Mutating a minibinder against an antibiotic biosynthesis monooxygenase

The target was an antibiotic biosynthesis monooxygenase from Pseudomonadaceae.

Target sequence: MLTKLAFFTARPGQSGALGQRLLALVGPTRQEPGCVRYDIYQSGDSVEGWLVYEDWHSSEAFDGHLQTPYVQAFMTELDTFCSEVPEVHTFERRA

Starting binder: MTVRAALERLKRDYEEYRRAGVNDANVVRRIARAALRDLEEAGADPETISQVRRALGQWQFQPYFTFELSLRALEEMIEILERALQ

Predicted complex (target, then binder):
């Protein structure tokens, strides 16, 4: 089980657009056989903050997700919507 | 702050990380963010800043953060800055 928490910070005025692009990933991603969890959160502390909480069966499943056309397209647009390079952290569930 | 000064700091941080030999993704993030801040303060070409941001992003989306991949990411950032100074 591979857990990824991806933190995005929208540019001023771009949070709604970023959110729409993140939400568009949910349907296709959850249909990937290796996807265990793919949940989108908007920060309660800052409207610009977004979190994607992901669980994958394996590192190969996550790598396959990154190679999909819809993820590749999203990655080419990151500088348009985000003021910072996203931070992607790897976790291991303990409970 | 100049692009040359940013490159020199990035190289020092890279060498320190390489010599320590300890795989720590948070150190890599800190080094890369410092380089980006230096470039912004230097007024670097937007394309140079964009290339460094892209290198950091490509590294961050790896399944696992190995020491070797971290070194390659920092080396790519160094190469980007070296080209910017030519």
């Amino acid at each position: 089980m591979l857990t990824k928490l991806a933190f995005f910070t929208a540019r001023p005025g771009q949070s709604g657009a970023l959110g729409q692009r993140l939400l568009a990933l949910v349907g296709p991603t959850r249909q990937e056989p290796g996807c265990v969890r793919y949940d989108i959160y908007q920060s309660g502390d800052s409207v610009e903050g977004w979190l994607v909480y992901e669980d994958w069966h394996s590192s190969e499943a996550f790598d396959g997700h990154l190679q999909t056309p819809y993820v590749q397209a999203f990655m080419t647009e990151l500088d348009t919507f985000c003021s910072e390079v996203p931070e992607v952290h790897t976790f291991e569930r303990r409970a | 702050m100049t692009v040359r000064a940013a490159l020199e700091r990035l190289k020092r941080d890279y060498e320190e990380y390489r010599r320590a030999g300890v795989n720590d993704a948070n150190v890599v993030r800190r080094i890369a963010r410092a380089a980006l801040r230096d470039l912004e303060e230097a007024g670097a070409d937007p394309e140079t800043i964009s290339q460094v941001r892209r290198a950091l992003g490509q590294w961050q989306f790896q399944p696992y953060f190995t020491f070797e991949l971290s070194l390659r990411a920092l080396e790519e950032m160094i190469e980007i800055l070296e080209r910017a100074l030519q």

All structures and binding outcomes here were predicted from models of the target–binder complex, not measured.

1. The first mutation, N26→L, replaced an asparagine in the binder's second helix that only grazed target H89. It was predicted to weaken binding greatly, so the start remained the working design. The variant could not be placed reliably on the target, and so slight a contact did not explain the loss.

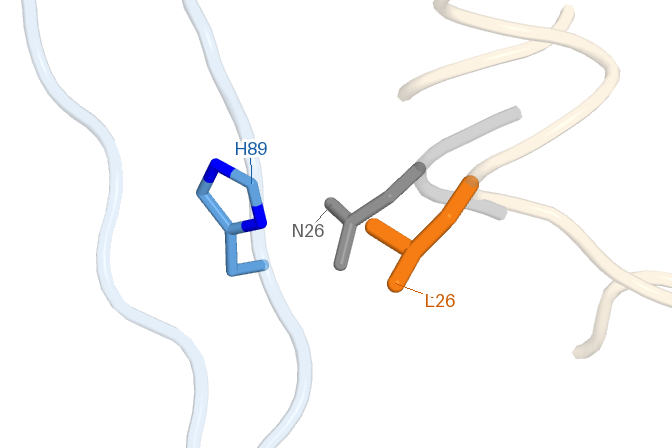
N26→L near target H89, with the old side chain gray, the new one orange and the target residue blue. Only one of the repeated predictions is pictured each time, with dashes for its possible hydrogen bonds; some don't hold up in repeat predictions, and the text doesn't count them.

2. R53→I changed a third-helix arginine that formed a salt bridge with target D79, hydrogen-bonded to the backbone of C82 and S83, touched E84 and V85, and lay near the like-charged R11. The calculation disfavored it. No dependable complex emerged, perhaps because isoleucine could not replace those polar links.

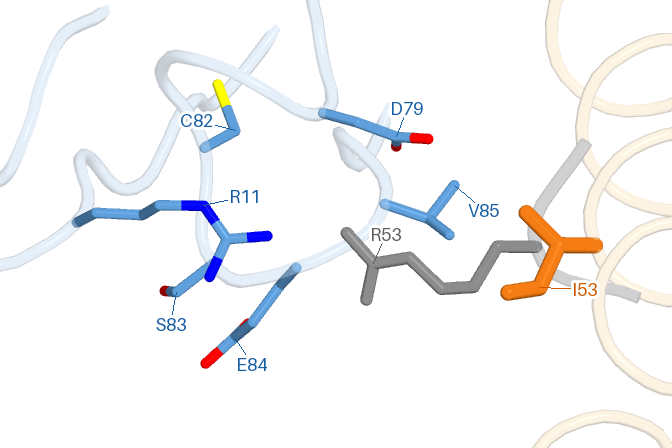
R53→I with target R11, D79 and C82 through V85.

3. Q62→L altered a binder loop residue whose backbone hydrogen-bonded to target K4. The mutation was expected to reduce affinity sharply. Its binding mode was uncertain, and since leucine offers the same backbone groups, the contacts gave no clear reason.

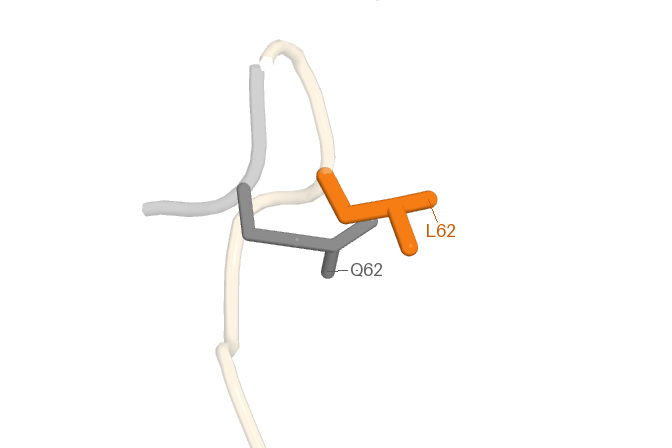
Q62→L, with no target residue close enough to be drawn.

4. F61→L, in the third helix, replaced a ring that rested against target L66, M75, L78 and V88. The modelled interaction got stronger, and this became the working design. Leucine kept L66 and M75, while binder P63 and Y64 gained contacts with target T90 and lost those with F62 and S59, respectively. Binder R53 also lost its salt bridge. A smaller hydrophobic residue may have let the binder settle differently.

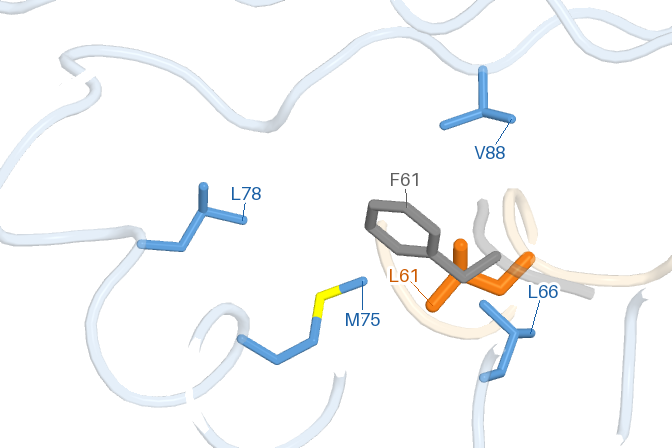
F61→L among target L66, M75, L78 and V88.

5. R29→N shortened a second-helix residue that lay against target H89 and hydrogen-bonded to it and to the V88 backbone. This was predicted to be highly deleterious. The model found no convincing placement; asparagine was probably too short to make arginine's bonds.

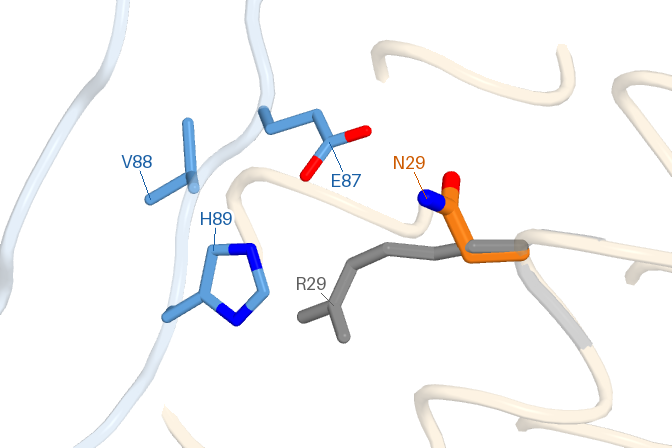
R29→N, laid onto the earlier design's pose, with target E87, V88 and H89.

6. G57→L added a side chain where the third helix just brushed target V85. It was predicted to strengthen binding greatly and was carried forward. Leucine made light contact with target M75, L78, V85, P86 and V88, plausibly filling a hydrophobic gap. Binder R29 reached target E87, binder L61 reached V88, and a backbone hydrogen bond to target K4 was gained at binder Q60 and lost at P63.

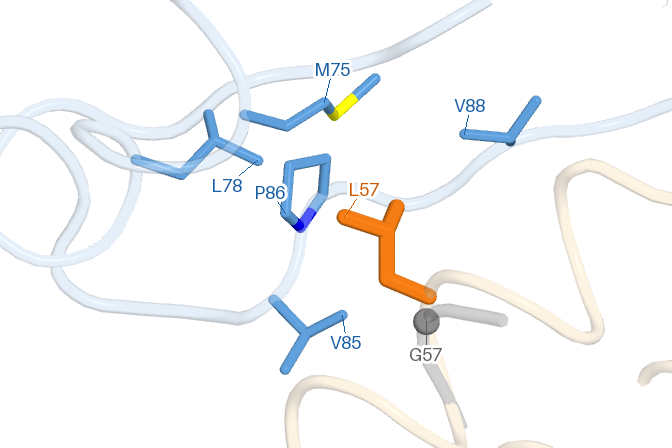
G57→L with target M75, L78, V85, P86 and V88.

7. L61→E put an acid in place of the leucine touching target L66, M75 and V88. The calculation strongly disfavored it and gave no trustworthy arrangement. Burying a charge among nonpolar side chains strips away its water without supplying a partner, which was the likely cost here.

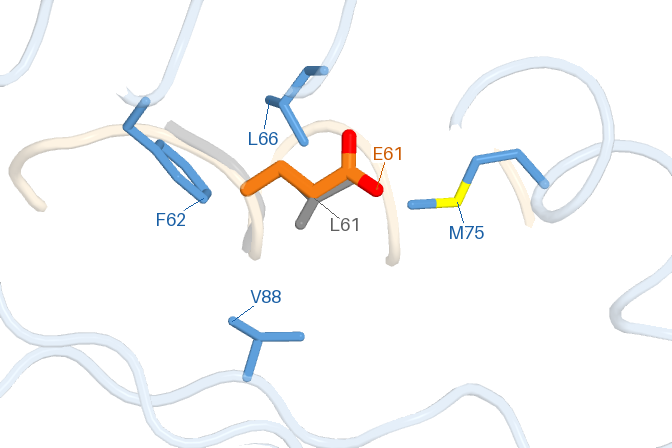
L61→E, overlaid on the earlier design's pose, with target F62, L66, M75 and V88.

8. Q60→I replaced a third-helix glutamine that hydrogen-bonded to the backbone of target P86 and V88, leaned on E87 and V88, and bonded to K4 through its own backbone. The modelled interaction became much weaker. Isoleucine retained only nonpolar contact with V88. New contacts elsewhere, including binder L57 with target L78, apparently could not repay the lost hydrogen bonds.

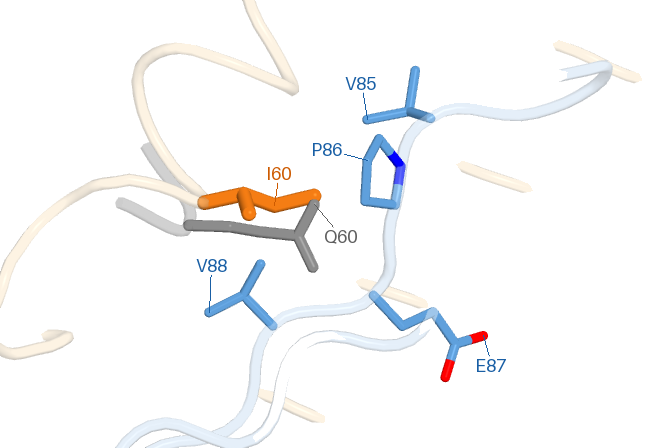
Q60→I beside target V85, P86, E87 and V88.

9. L57→K exchanged the leucine that skimmed target M75, L78, V85, P86 and V88 for lysine. A large drop in affinity was expected. The complex could not be modelled with confidence, but as in step 7, a charge probably suited this hydrophobic patch poorly.

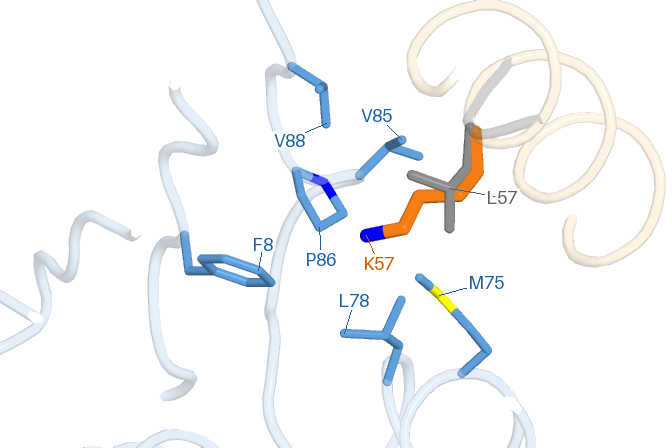
L57→K, superimposed on the earlier design's pose, with target F8, M75, L78, V85, P86 and V88.

10. R53→Y revisited the arginine, which by now touched target V85 and still sat near R11. It was predicted to weaken binding. Tyrosine kept V85, and binder P63 regained its bond to target K4, so the contacts did not explain the decline. Together with step 2, it suggested that a flexible, positive side chain suited the surroundings of target D79 and E84.

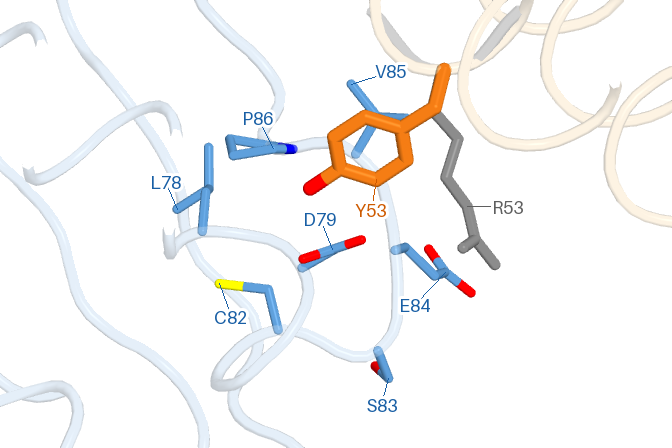
R53→Y with target L78, D79 and C82 through P86.

11. L36→F enlarged a second-helix residue in marginal contact with target V85. The mutation was predicted to be deleterious. The ring met V85 more fully, but binder R33 lost its salt bridge to target E84 and its hydrogen bond to the V85 backbone, and a bond to target K4 shifted from binder Q60 to P63. The added bulk may have displaced R33.

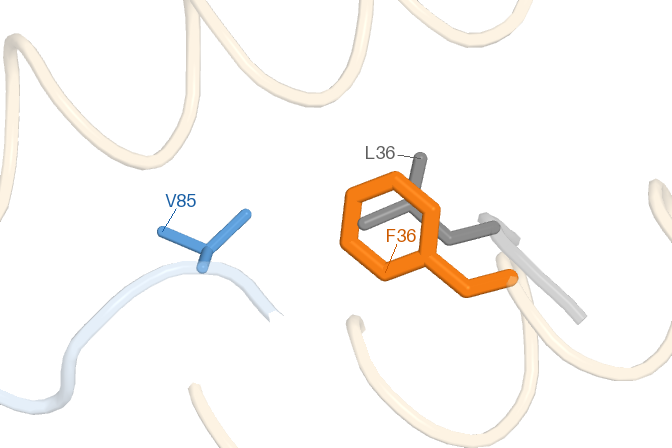
L36→F next to target V85.

12. F65→Q placed a polar residue in the binder loop where phenylalanine lay against target T90. It was expected to enhance affinity and joined the working design. Glutamine hydrogen-bonded to T90, likely a better match for that hydroxyl-bearing residue. Binder P63 gained a backbone bond to target K4 and contact with D63, although binder R33 lost its bridge to E84.

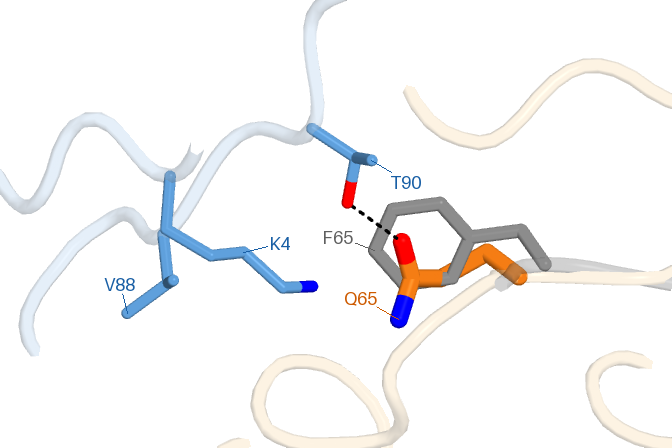
F65→Q with target K4, V88 and T90.

13. P63→F replaced the loop proline that nestled against target S59 and D63 and bonded through its backbone to K4. The modelled interaction got weaker. Phenylalanine touched target L2 and S59 but gave up K4 and D63, and binder Y64 lost L2. Proline's compact, rigid ring may have held the loop in a useful shape.

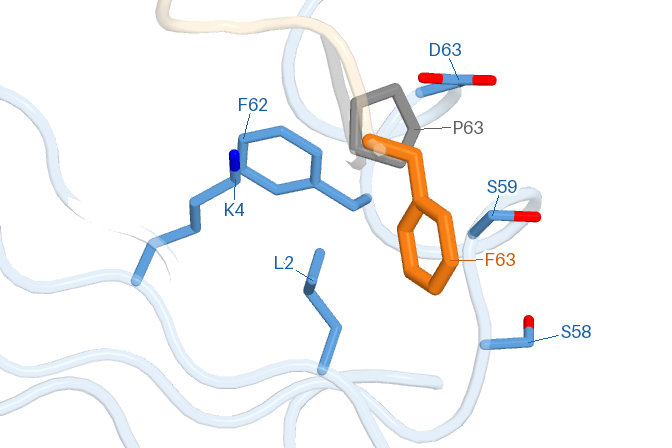
P63→F with target L2, K4, S58, S59, F62 and D63.

14. Q60→I was made again, now alongside binder Q65, with Q60 still contacting target K4, P86, E87 and V88. It was strongly disfavored by the calculation. As in step 8, isoleucine touched only target V88, which binder L61 no longer reached, pointing again to the value of glutamine's hydrogen bonds.

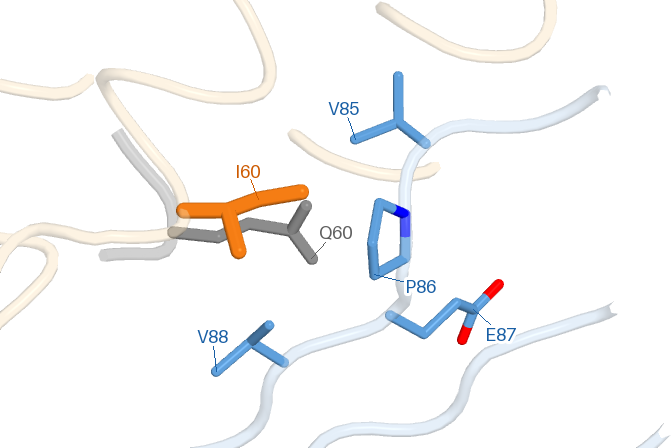
Q60→I with target V85 through V88.

15. L56→I swapped a third-helix leucine resting on target V85 for its isomer. The change was predicted to be neutral and was not kept. Isoleucine seemed to serve V85 equally well, and binder R33 lost its packing against target E87 at no evident cost.

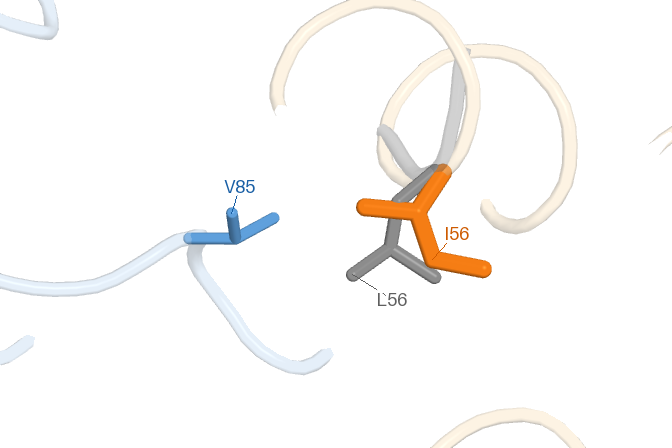
L56→I beside target V85.

16. L36→M introduced methionine where leucine only just reached target V85. Expected affinity stayed about the same, so the working design kept leucine. Methionine made fuller contact with V85 and, unlike phenylalanine, disturbed no other contacts, perhaps because it is more flexible.

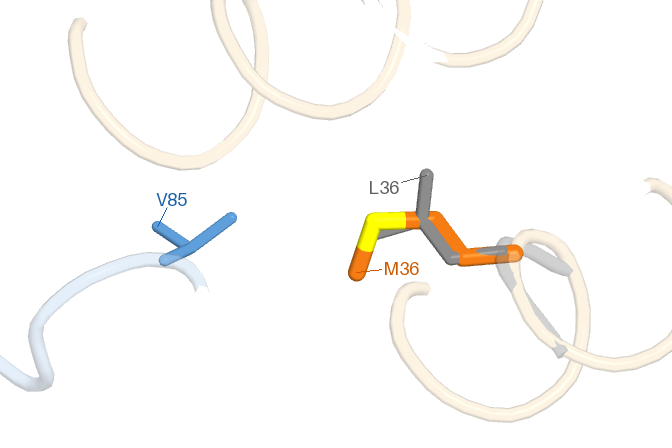
L36→M near target V85.

17. Q60→S put a short polar side chain in place of the glutamine engaging target K4, P86, E87 and V88. It was expected to reduce affinity. Serine kept only the backbone bond to K4, and binder L61 lost target M75. Polarity alone seemed insufficient without the length to reach the target's backbone.

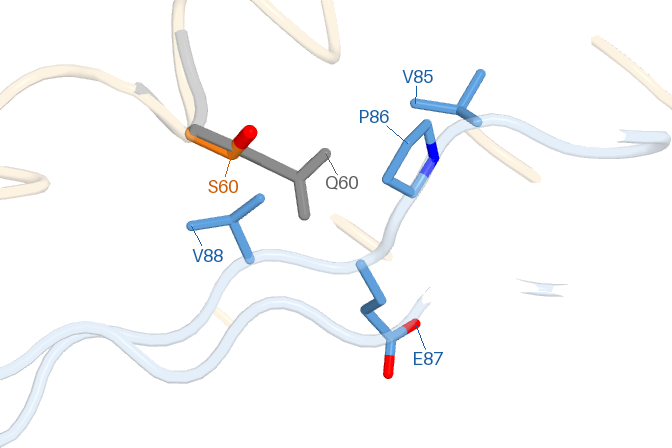
Q60→S with target V85, P86, E87 and V88.

The best design overall carried G57→L + F61→L + F65→Q and was predicted to bind much more strongly than the start, in a confidently modelled complex.

Final binder: MTVRAALERLKRDYEEYRRAGVNDANVVRRIARAALRDLEEAGADPETISQVRRALLQWQLQPYQTFELSLRALEEMIEILERALQ

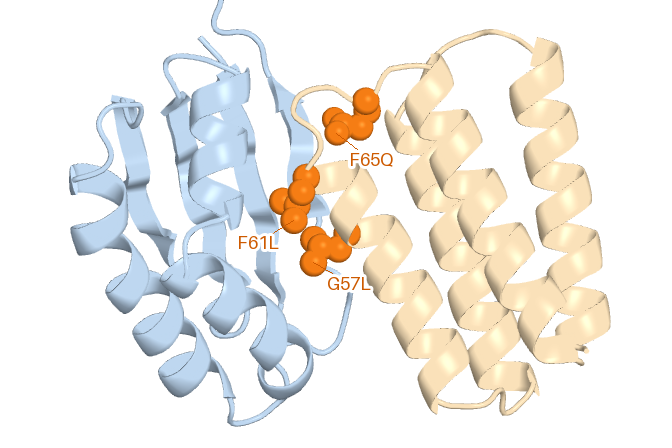
The final complex, with the target pale blue, the binder pale orange and the side chains of G57→L + F61→L + F65→Q as orange spheres.

For this target, the predictions favored a hydrophobic center flanked by polar contacts. Leucines at binder positions 57 and 61 suited the patch around target L66, M75, V85 and V88, whereas the charged residue tried at each was heavily penalized. Binder Q60 and R29 supplied long side chains that hydrogen-bonded to the target's backbone at P86 or V88. Shortening either was disfavored, as was isoleucine at 60.

In the binder loop, the calculations preferred glutamine at 62, proline at 63 and glutamine at 65, facing target T90. Beside target V85, they accepted leucine or isoleucine at binder position 56 and leucine or methionine at 36. They argued against phenylalanine at 36 or 63, and against trading binder N26, R53 or Q62 for more hydrophobic residues.